Designing an antibody Fv against the flagellar secretion chaperone FliS

Target, FliS from Gammaproteobacteria: MYTKTGNSAYTAVSLDSQITGATPHQLIVLLYDGAINAMKRAEIYFQSGNIARRGEMISRAINIIDNGLRAGLDHEKGGKIAEELESLYDYISRTLLEANLNKSGEKLPHLIALMTGMAETWQAIAPQQKQVKHG

Starting Fv, numbered sequentially along its heavy (H:) and light (L:) chains: VH: QVQLVESGPGLVQPSQSLSITCTVSGFSLSDYGVHWVRQSPGKGLEWLGVIWPGGRTYYNAAFISRLSITKDNSKSQVFFKMNSLQPNDTAVYYCDRLETGKEYIRYWGQGTLVTVSA VL: DVLMTQSPLSLPVSLGDQASISCRSSQTVPEEILKERLEWYLQKPGQSPKLLIYKASNRAYGVPDRFSGSGSGTDFTLKISRVEAEDLGVYYCFQRLSRSRTFGGGTKLEIK

Here is the predicted structure of the unmutated complex.
Amino acid sequence: MYTKTGNSAYTAVSLDSQITGATPHQLIVLLYDGAINAMKRAEIYFQSGNIARRGEMISRAINIIDNGLRAGLDHEKGGKIAEELESLYDYISRTLLEANLNKSGEKLPHLIALMTGMAETWQAIAPQQKQVKHG
Amino acid sequence: QVQLVESGPGLVQPSQSLSITCTVSGFSLSDYGVHWVRQSPGKGLEWLGVIWPGGRTYYNAAFISRLSITKDNSKSQVFFKMNSLQPNDTAVYYCDRLETGKEYIRYWGQGTLVTVSA
Amino acid sequence: DVLMTQSPLSLPVSLGDQASISCRSSQTVPEEILKERLEWYLQKPGQSPKLLIYKASNRAYGVPDRFSGSGSGTDFTLKISRVEAEDLGVYYCFQRLSRSRTFGGGTKLEIK
């Protein structure tokens, strides 16, 4: 998560509004950080056998993904990219639920890596849509 | 010029199916989603569903068991089908498209009245 | 299970009056996301709905400046500073979240 620390806040302000509309880039970064943190905590609780805390962290991650990241997608502007992100978020959310129900954390490292990669991509996105002055 | 035009049957018997065609011009169905909305005396405006450029559909949960939206990009047509109509499905049915680019505009068809006889 | 609660259901006015219509969302999404997807519509008898306000406070193309939208959290307001005859009809708030799109129940603006 912090592998690109330092100027992440400034990079996060470069929001790609074509995918999420004008949702503030700071909010998107915070949602990613929150979901990744919850997933990492769930991973620890899988290892320690703490079922109640595991369920809490999985539910928190799913809520952030479904009610933050997915709700913030703008299919009207994002087109097929928004549809692809929708499918990826759906996969992550369902796989988190399955991990909790099946009591198996073996996929959590994969899901954390996917979320981290997407978070880094968001942090690196330049404001290309701003070169289109009025449209 | 962006235009949407609904074409429907007008009158439907109870428990029959409704089919409406939305014919679009001035834009491509490969670039924009098309939504369906109805207006009834009892419930006002209700969003029914959408078909996105890639063909993914989303439906209002109250209608998902009886609603199907499909399209043919080459004909510039979106097809709305709803099964098991009842008298309270009497409404004006619209298709619409949202533009969020330079100007924020929602383009509507003129609507087609569908009456389900009592 | 999304609910858009709109009040009042009927708003009788005299021409030239100020009008105020409220809308509240039951959504639990961050307010920045909801505000971005909050719209107001007017439907006059026999006409298609007309977009008035988008992103909670921005006037749509061709909408007079007597219309204004505001709100935060889950509570939103449409105001008309001086009602004209062309403003009569039914007003709806609408949320267009990615997987959840819901109109409010409507507010009929009508002459006393």

All structures here are computed models, and every binding outcome is predicted from them rather than measured.

Design 1. After L:E32→L, does the Fv bind FliS more or less avidly? Prediction: apparently neither; binding looks unchanged. In CDR-L1, leucine rests on target P24 and L27 just as glutamate did, suggesting that the charge matters little. A few neighboring contacts come and go, and the starting Fv remains the reference, our best design so far.

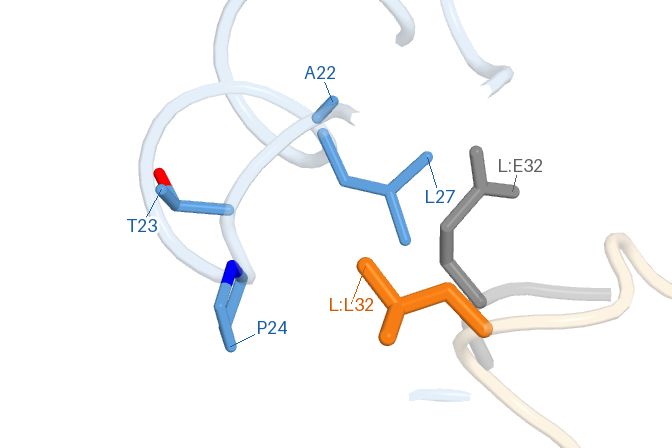
L:E32→L near target P24 and L27, with the old side chain gray, the new one orange and target residues blue. Here and below, any dashes link polar atoms that lie close in one sampled model; only those that persist from model to model count as bonds in the text.

Design 2. Which better describes the L:L97→Y variant: a stronger binder than the reference, or a weaker one? Prediction: a stronger binder. The CDR-L3 leucine only grazed target A71, whereas tyrosine lies against both A71 and G72, whose small size probably leaves room for a flat ring. The pose also shifts, bringing L:V29 and L:P30 onto target Y10. This becomes the reference.

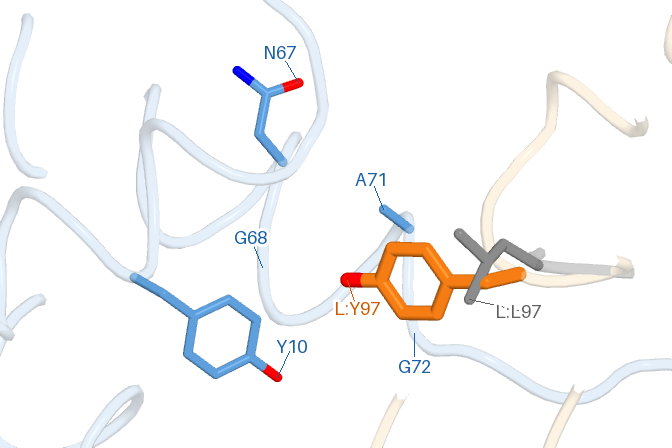
L:L97→Y near target A71 and G72, with the old binder overlaid on the new pose.

Design 3. Would the L:Y97→K variant bind better or worse than the reference? Prediction: far worse. Lysine finds no lasting partner, and the packing on target A71 and G72 disappears. L:S98 picks up contacts, but they apparently cannot replace the ring. We keep tyrosine.

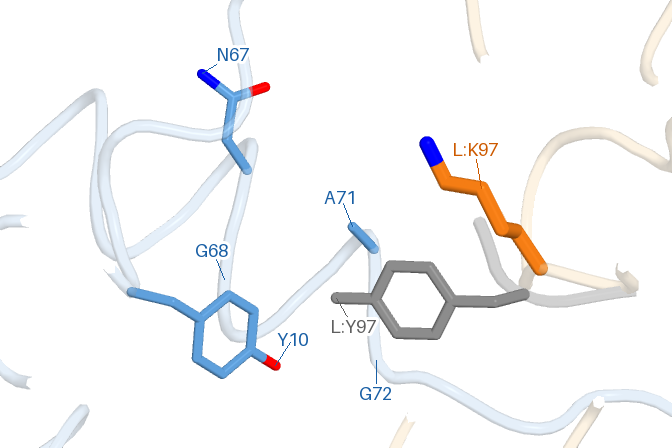
L:Y97→K near target A71 and G72.

Design 4. After H:W52→Y, is binding more or less avid? Prediction: less avid, it seems. Tyrosine preserves this CDR-H2 residue's packing on target H75 and E76 and even adds a hydrogen bond to E76. The contacts alone do not explain the loss, though tryptophan's broader ring may cover the surface better. Tryptophan stays.

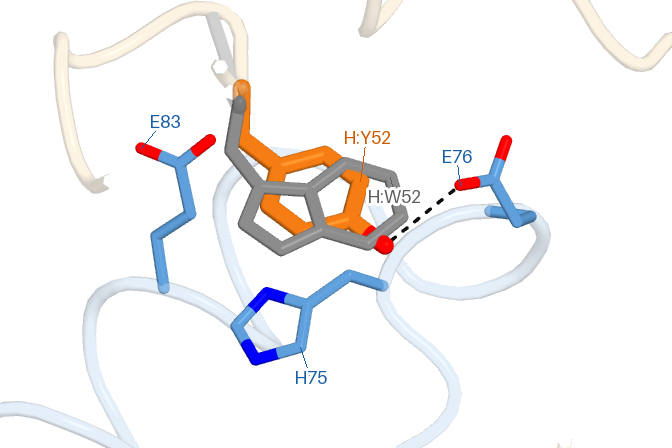
H:W52→Y near target H75, E76 and E83.

Design 5. Is the H:G54→D variant a stronger or a weaker binder than the reference? Prediction: a much weaker one. The CDR-H2 glycine hydrogen-bonds to target E83 through its backbone; with aspartate, the complex cannot be modeled reliably. Repulsion between the two acids is a plausible cause, and the mutation is dropped.

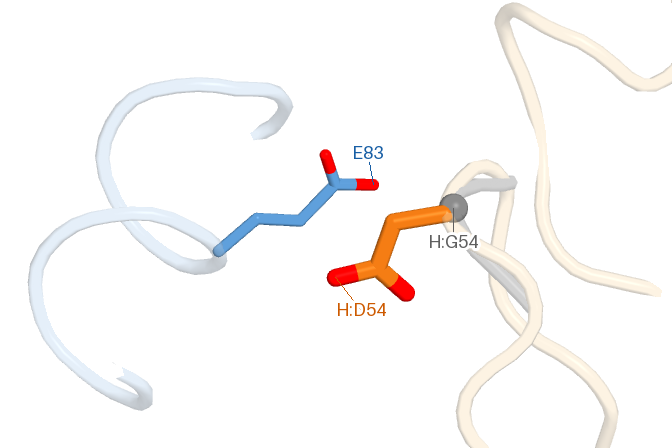
H:G54→D near target E83.

Design 6. Would L:R37→T make the Fv bind better or worse? Prediction: far worse than the reference. From CDR-L1, arginine hydrogen-bonds to the backbone of target G72 and lies against D74. The variant has no dependable pose to inspect, but short, neutral threonine presumably lacks the reach and charge this spot suits. Arginine stays.

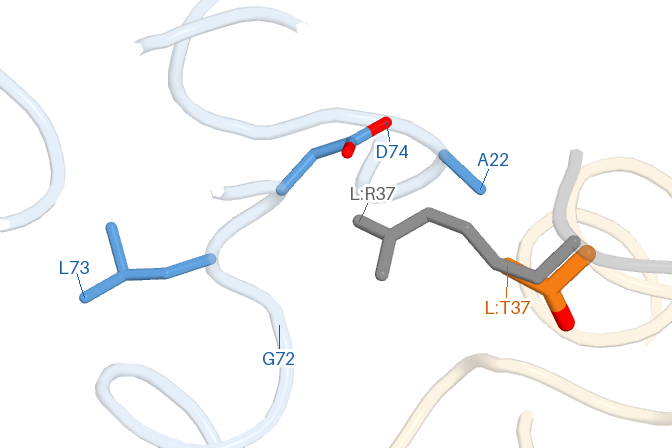
L:R37→T near target G72 and D74.

Design 7. With H:R56→N, does the Fv bind more or less avidly? Prediction: less avidly, it seems. The CDR-H2 arginine forms a salt bridge with target E86 and a hydrogen bond to S87, despite sitting near the positive R70. Asparagine trades these for a hydrogen bond to E83, apparently a poor exchange. The reference stands.

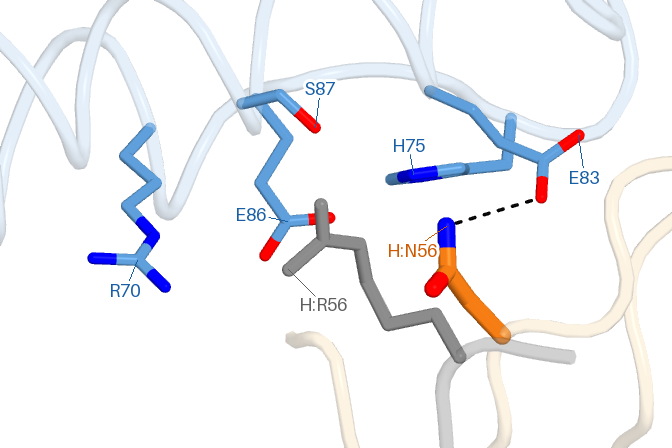
H:R56→N near target R70, E83, E86 and S87.

Design 8. Which describes the H:L98→E variant, stronger or weaker than the reference? Prediction: much weaker. This CDR-H3 leucine presses against target E76, and replacing it leaves the binding pose uncertain. Swapping a nonpolar contact for an acid facing another acid is probably costly, so we keep leucine.

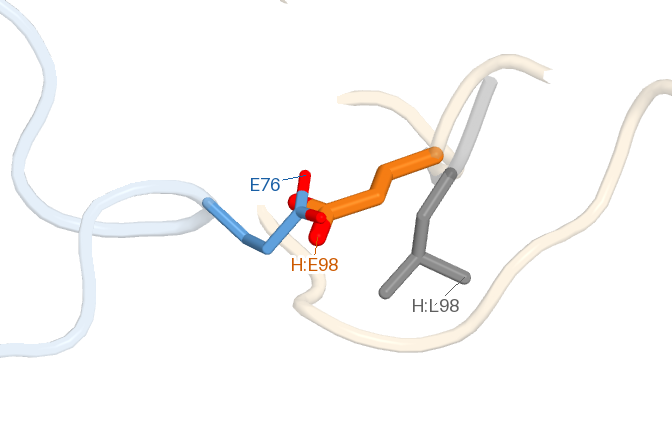
H:L98→E near target E76, with the variant overlaid on the earlier design's pose.

Design 9. Would the H:P53→D variant bind better or worse than the reference? Prediction: far worse. Proline scarcely meets target E83, while aspartate touches G79 and brings a negative charge close to E83. Repulsion is a likely explanation, and losing proline may also loosen CDR-H2. The mutation is discarded.

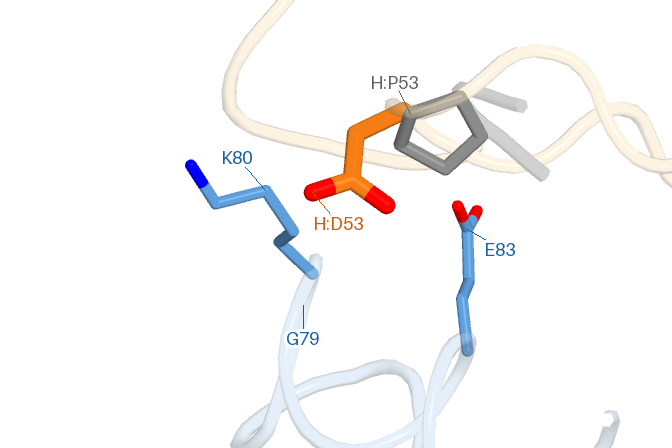
H:P53→D near target G79 and E83.

Design 10. After L:I33→K, is FliS bound more or less avidly? Prediction: less avidly, it seems. The CDR-L1 isoleucine nestles against target P24 and L27, but lysine merely brushes G68. The pose shifts, with L:V29 and L:P30 leaving target Y10 and L:P30 also leaving L27. This nonpolar patch seems ill suited to lysine, and isoleucine stays.

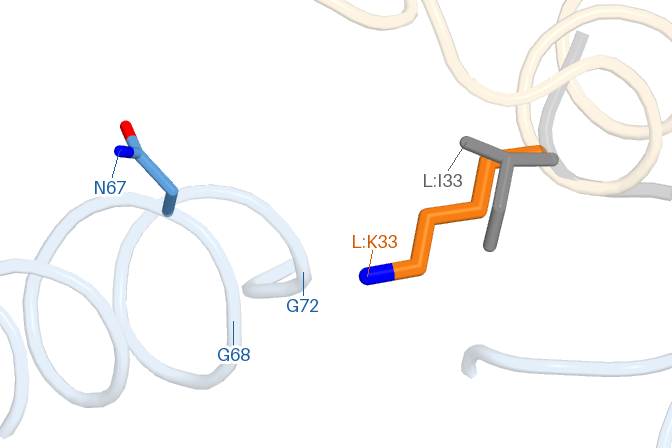
L:I33→K near target N67, G68 and G72, with the old binder overlaid on the new pose.

Design 11. Is the L:S98→K variant a stronger binder or a weaker one? Prediction: a much weaker one. The CDR-L3 serine shares a backbone-to-backbone hydrogen bond with target A71. Lysine touches A71 but loses that bond, and the pose moves, separating L:P30 from target L27. A long side chain may prevent the backbones from approaching, so serine is retained.

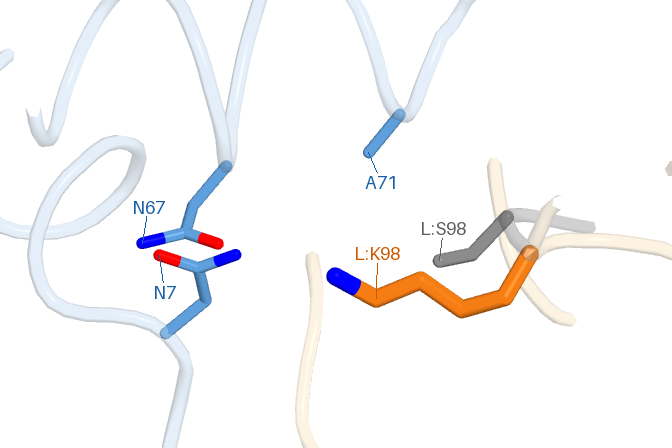
L:S98→K near target N67 and A71.

Design 12. Would H:L98→A leave binding better or worse than in the reference? Prediction: far worse. Alanine still touches target E76, but the pose shifts, H:T100 loses target K77, and L:R37 no longer rests on D74. Since a neutral replacement also fares badly, leucine's nonpolar bulk probably helps seat the Fv. It stays.

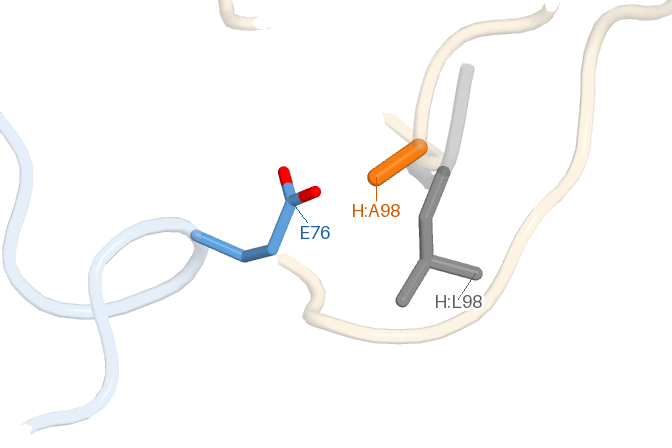
H:L98→A near target E76.

Design 13. After L:V29→L, does the Fv bind more or less avidly? Prediction: less avidly, it seems. Valine in CDR-L1 meets both target N7 and Y10, whereas leucine keeps only Y10. Valine's compact shape apparently fits better here, and the reference is unchanged.

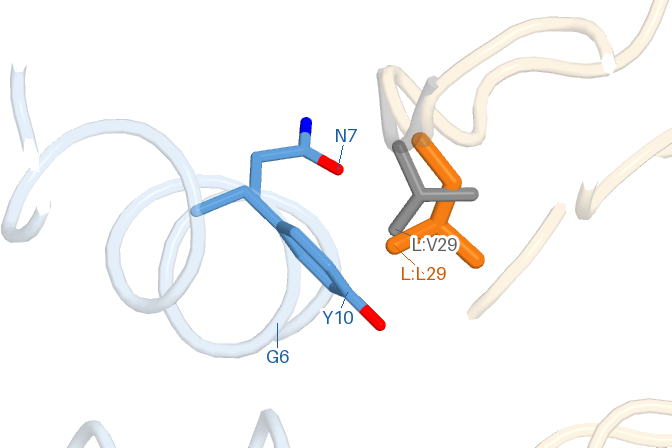
L:V29→L near target N7 and Y10.

Design 14. Which better describes the H:G54→L variant: stronger than the reference, or weaker? Prediction: a stronger binder. Leucine preserves the backbone hydrogen bond to target E83 and adds packing on K80 and E83, probably along their hydrocarbon stems. The backbones of H:G55 and H:R56 now bond to E83 too, and H:W52 rests on it. With room for a side chain here, aspartate's trouble was likely its charge. This becomes the reference.

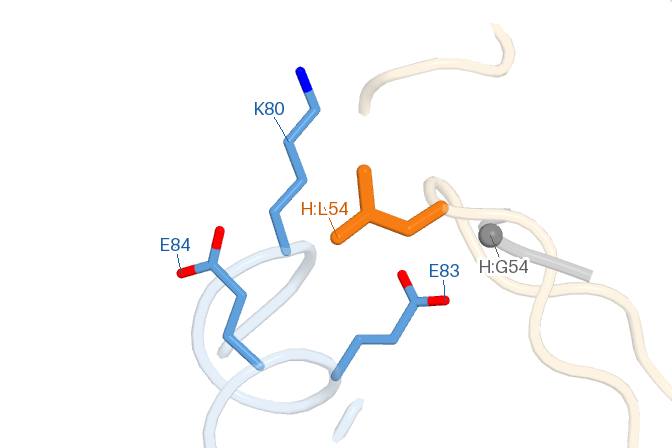
H:G54→L near target K80, E83 and E84.

Design 15. Would the L:K55→E variant bind better or worse? Prediction: better than the reference. The CDR-L2 lysine had no stable contact with FliS, while glutamate forms a salt bridge with target K77. That pairing likely drives the gain, even though the positive L:R96 now lies near K77 as well. We carry this mutation forward.

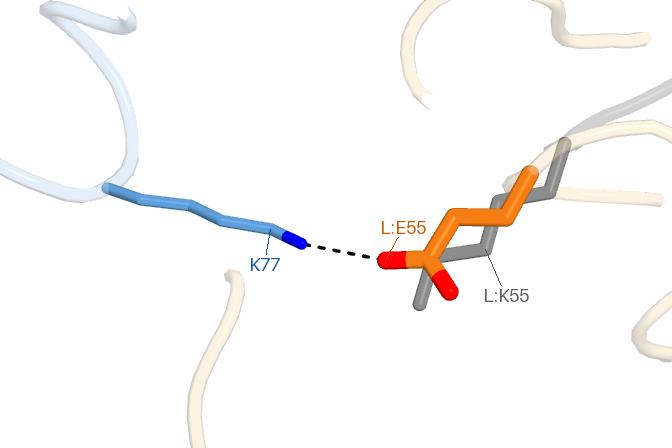
L:K55→E near target K77.

Design 16. After H:W52→R, is binding more or less avid? Prediction: far less avid, it seems. Arginine keeps contact with target H75, hydrogen-bonds to it and forms a salt bridge with E86, but gives up tryptophan's packing on E76 and E83. H:G55 loses its bond to E83, and H:R56 its packing on E83 and E86. As with tyrosine, new polar bonds appear not to compensate for the large ring, which we keep.

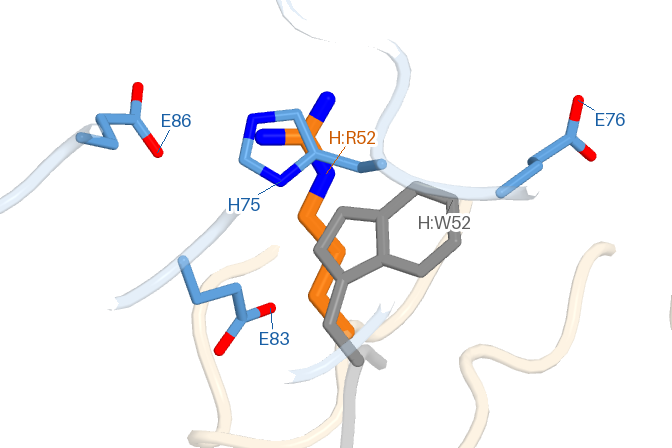
H:W52→R near target H75, E76, E83 and E86.

Design 17. Is the L:E32→Q variant a stronger or a weaker binder than the reference? Prediction: neither; it binds about equivalently. Glutamate now lies against target G21 and P24. Glutamine rests on P24 and L27 and hydrogen-bonds to the backbone of I19 and A22, with no evident benefit. The position again looks tolerant, and glutamate stays.

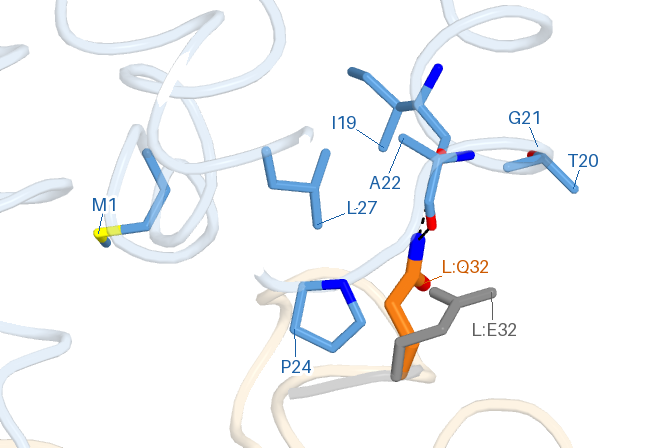
L:E32→Q near target I19, G21, A22, P24 and L27.

The best overall is design 15, which combines L:L97→Y, H:G54→L and L:K55→E. Its interface is modeled with confidence, and it is predicted to bind far better than the starting Fv.

Final sequence: VH: QVQLVESGPGLVQPSQSLSITCTVSGFSLSDYGVHWVRQSPGKGLEWLGVIWPLGRTYYNAAFISRLSITKDNSKSQVFFKMNSLQPNDTAVYYCDRLETGKEYIRYWGQGTLVTVSA VL: DVLMTQSPLSLPVSLGDQASISCRSSQTVPEEILKERLEWYLQKPGQSPKLLIYEASNRAYGVPDRFSGSGSGTDFTLKISRVEAEDLGVYYCFQRYSRSRTFGGGTKLEIK

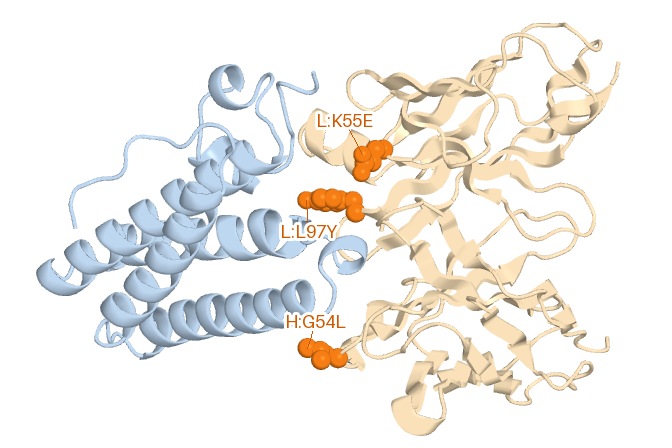
The whole final complex, with FliS pale blue, the Fv pale orange and side chains that differ from the start as orange spheres.

What does FliS want from a binder? Along the target stretch from A71 to S87, the predictions favor substantial uncharged side chains for packing: an aromatic ring at L:97 over A71 and G72, tryptophan at H:52 against H75, E76 and E83, leucine at H:98 on E76, and leucine at H:54 on K80 and E83. They also favor complementary charges, with L:R37 at target D74, H:R56 at E86 and L:E55 at K77, and a small residue at L:98 that lets its backbone meet A71. Toward the target's N-terminus, they favor the nonpolar L:V29 on Y10 and L:I33 on L27, while L:32 accepts glutamate, leucine or glutamine.

The predictions disfavor acids at H:53, H:54 and H:98, which face target E83 or E76, and lysine at L:33, L:97 or L:98. They also argue against shrinking H:W52, H:L98 or L:R37, or giving up close packing merely to add a polar bond.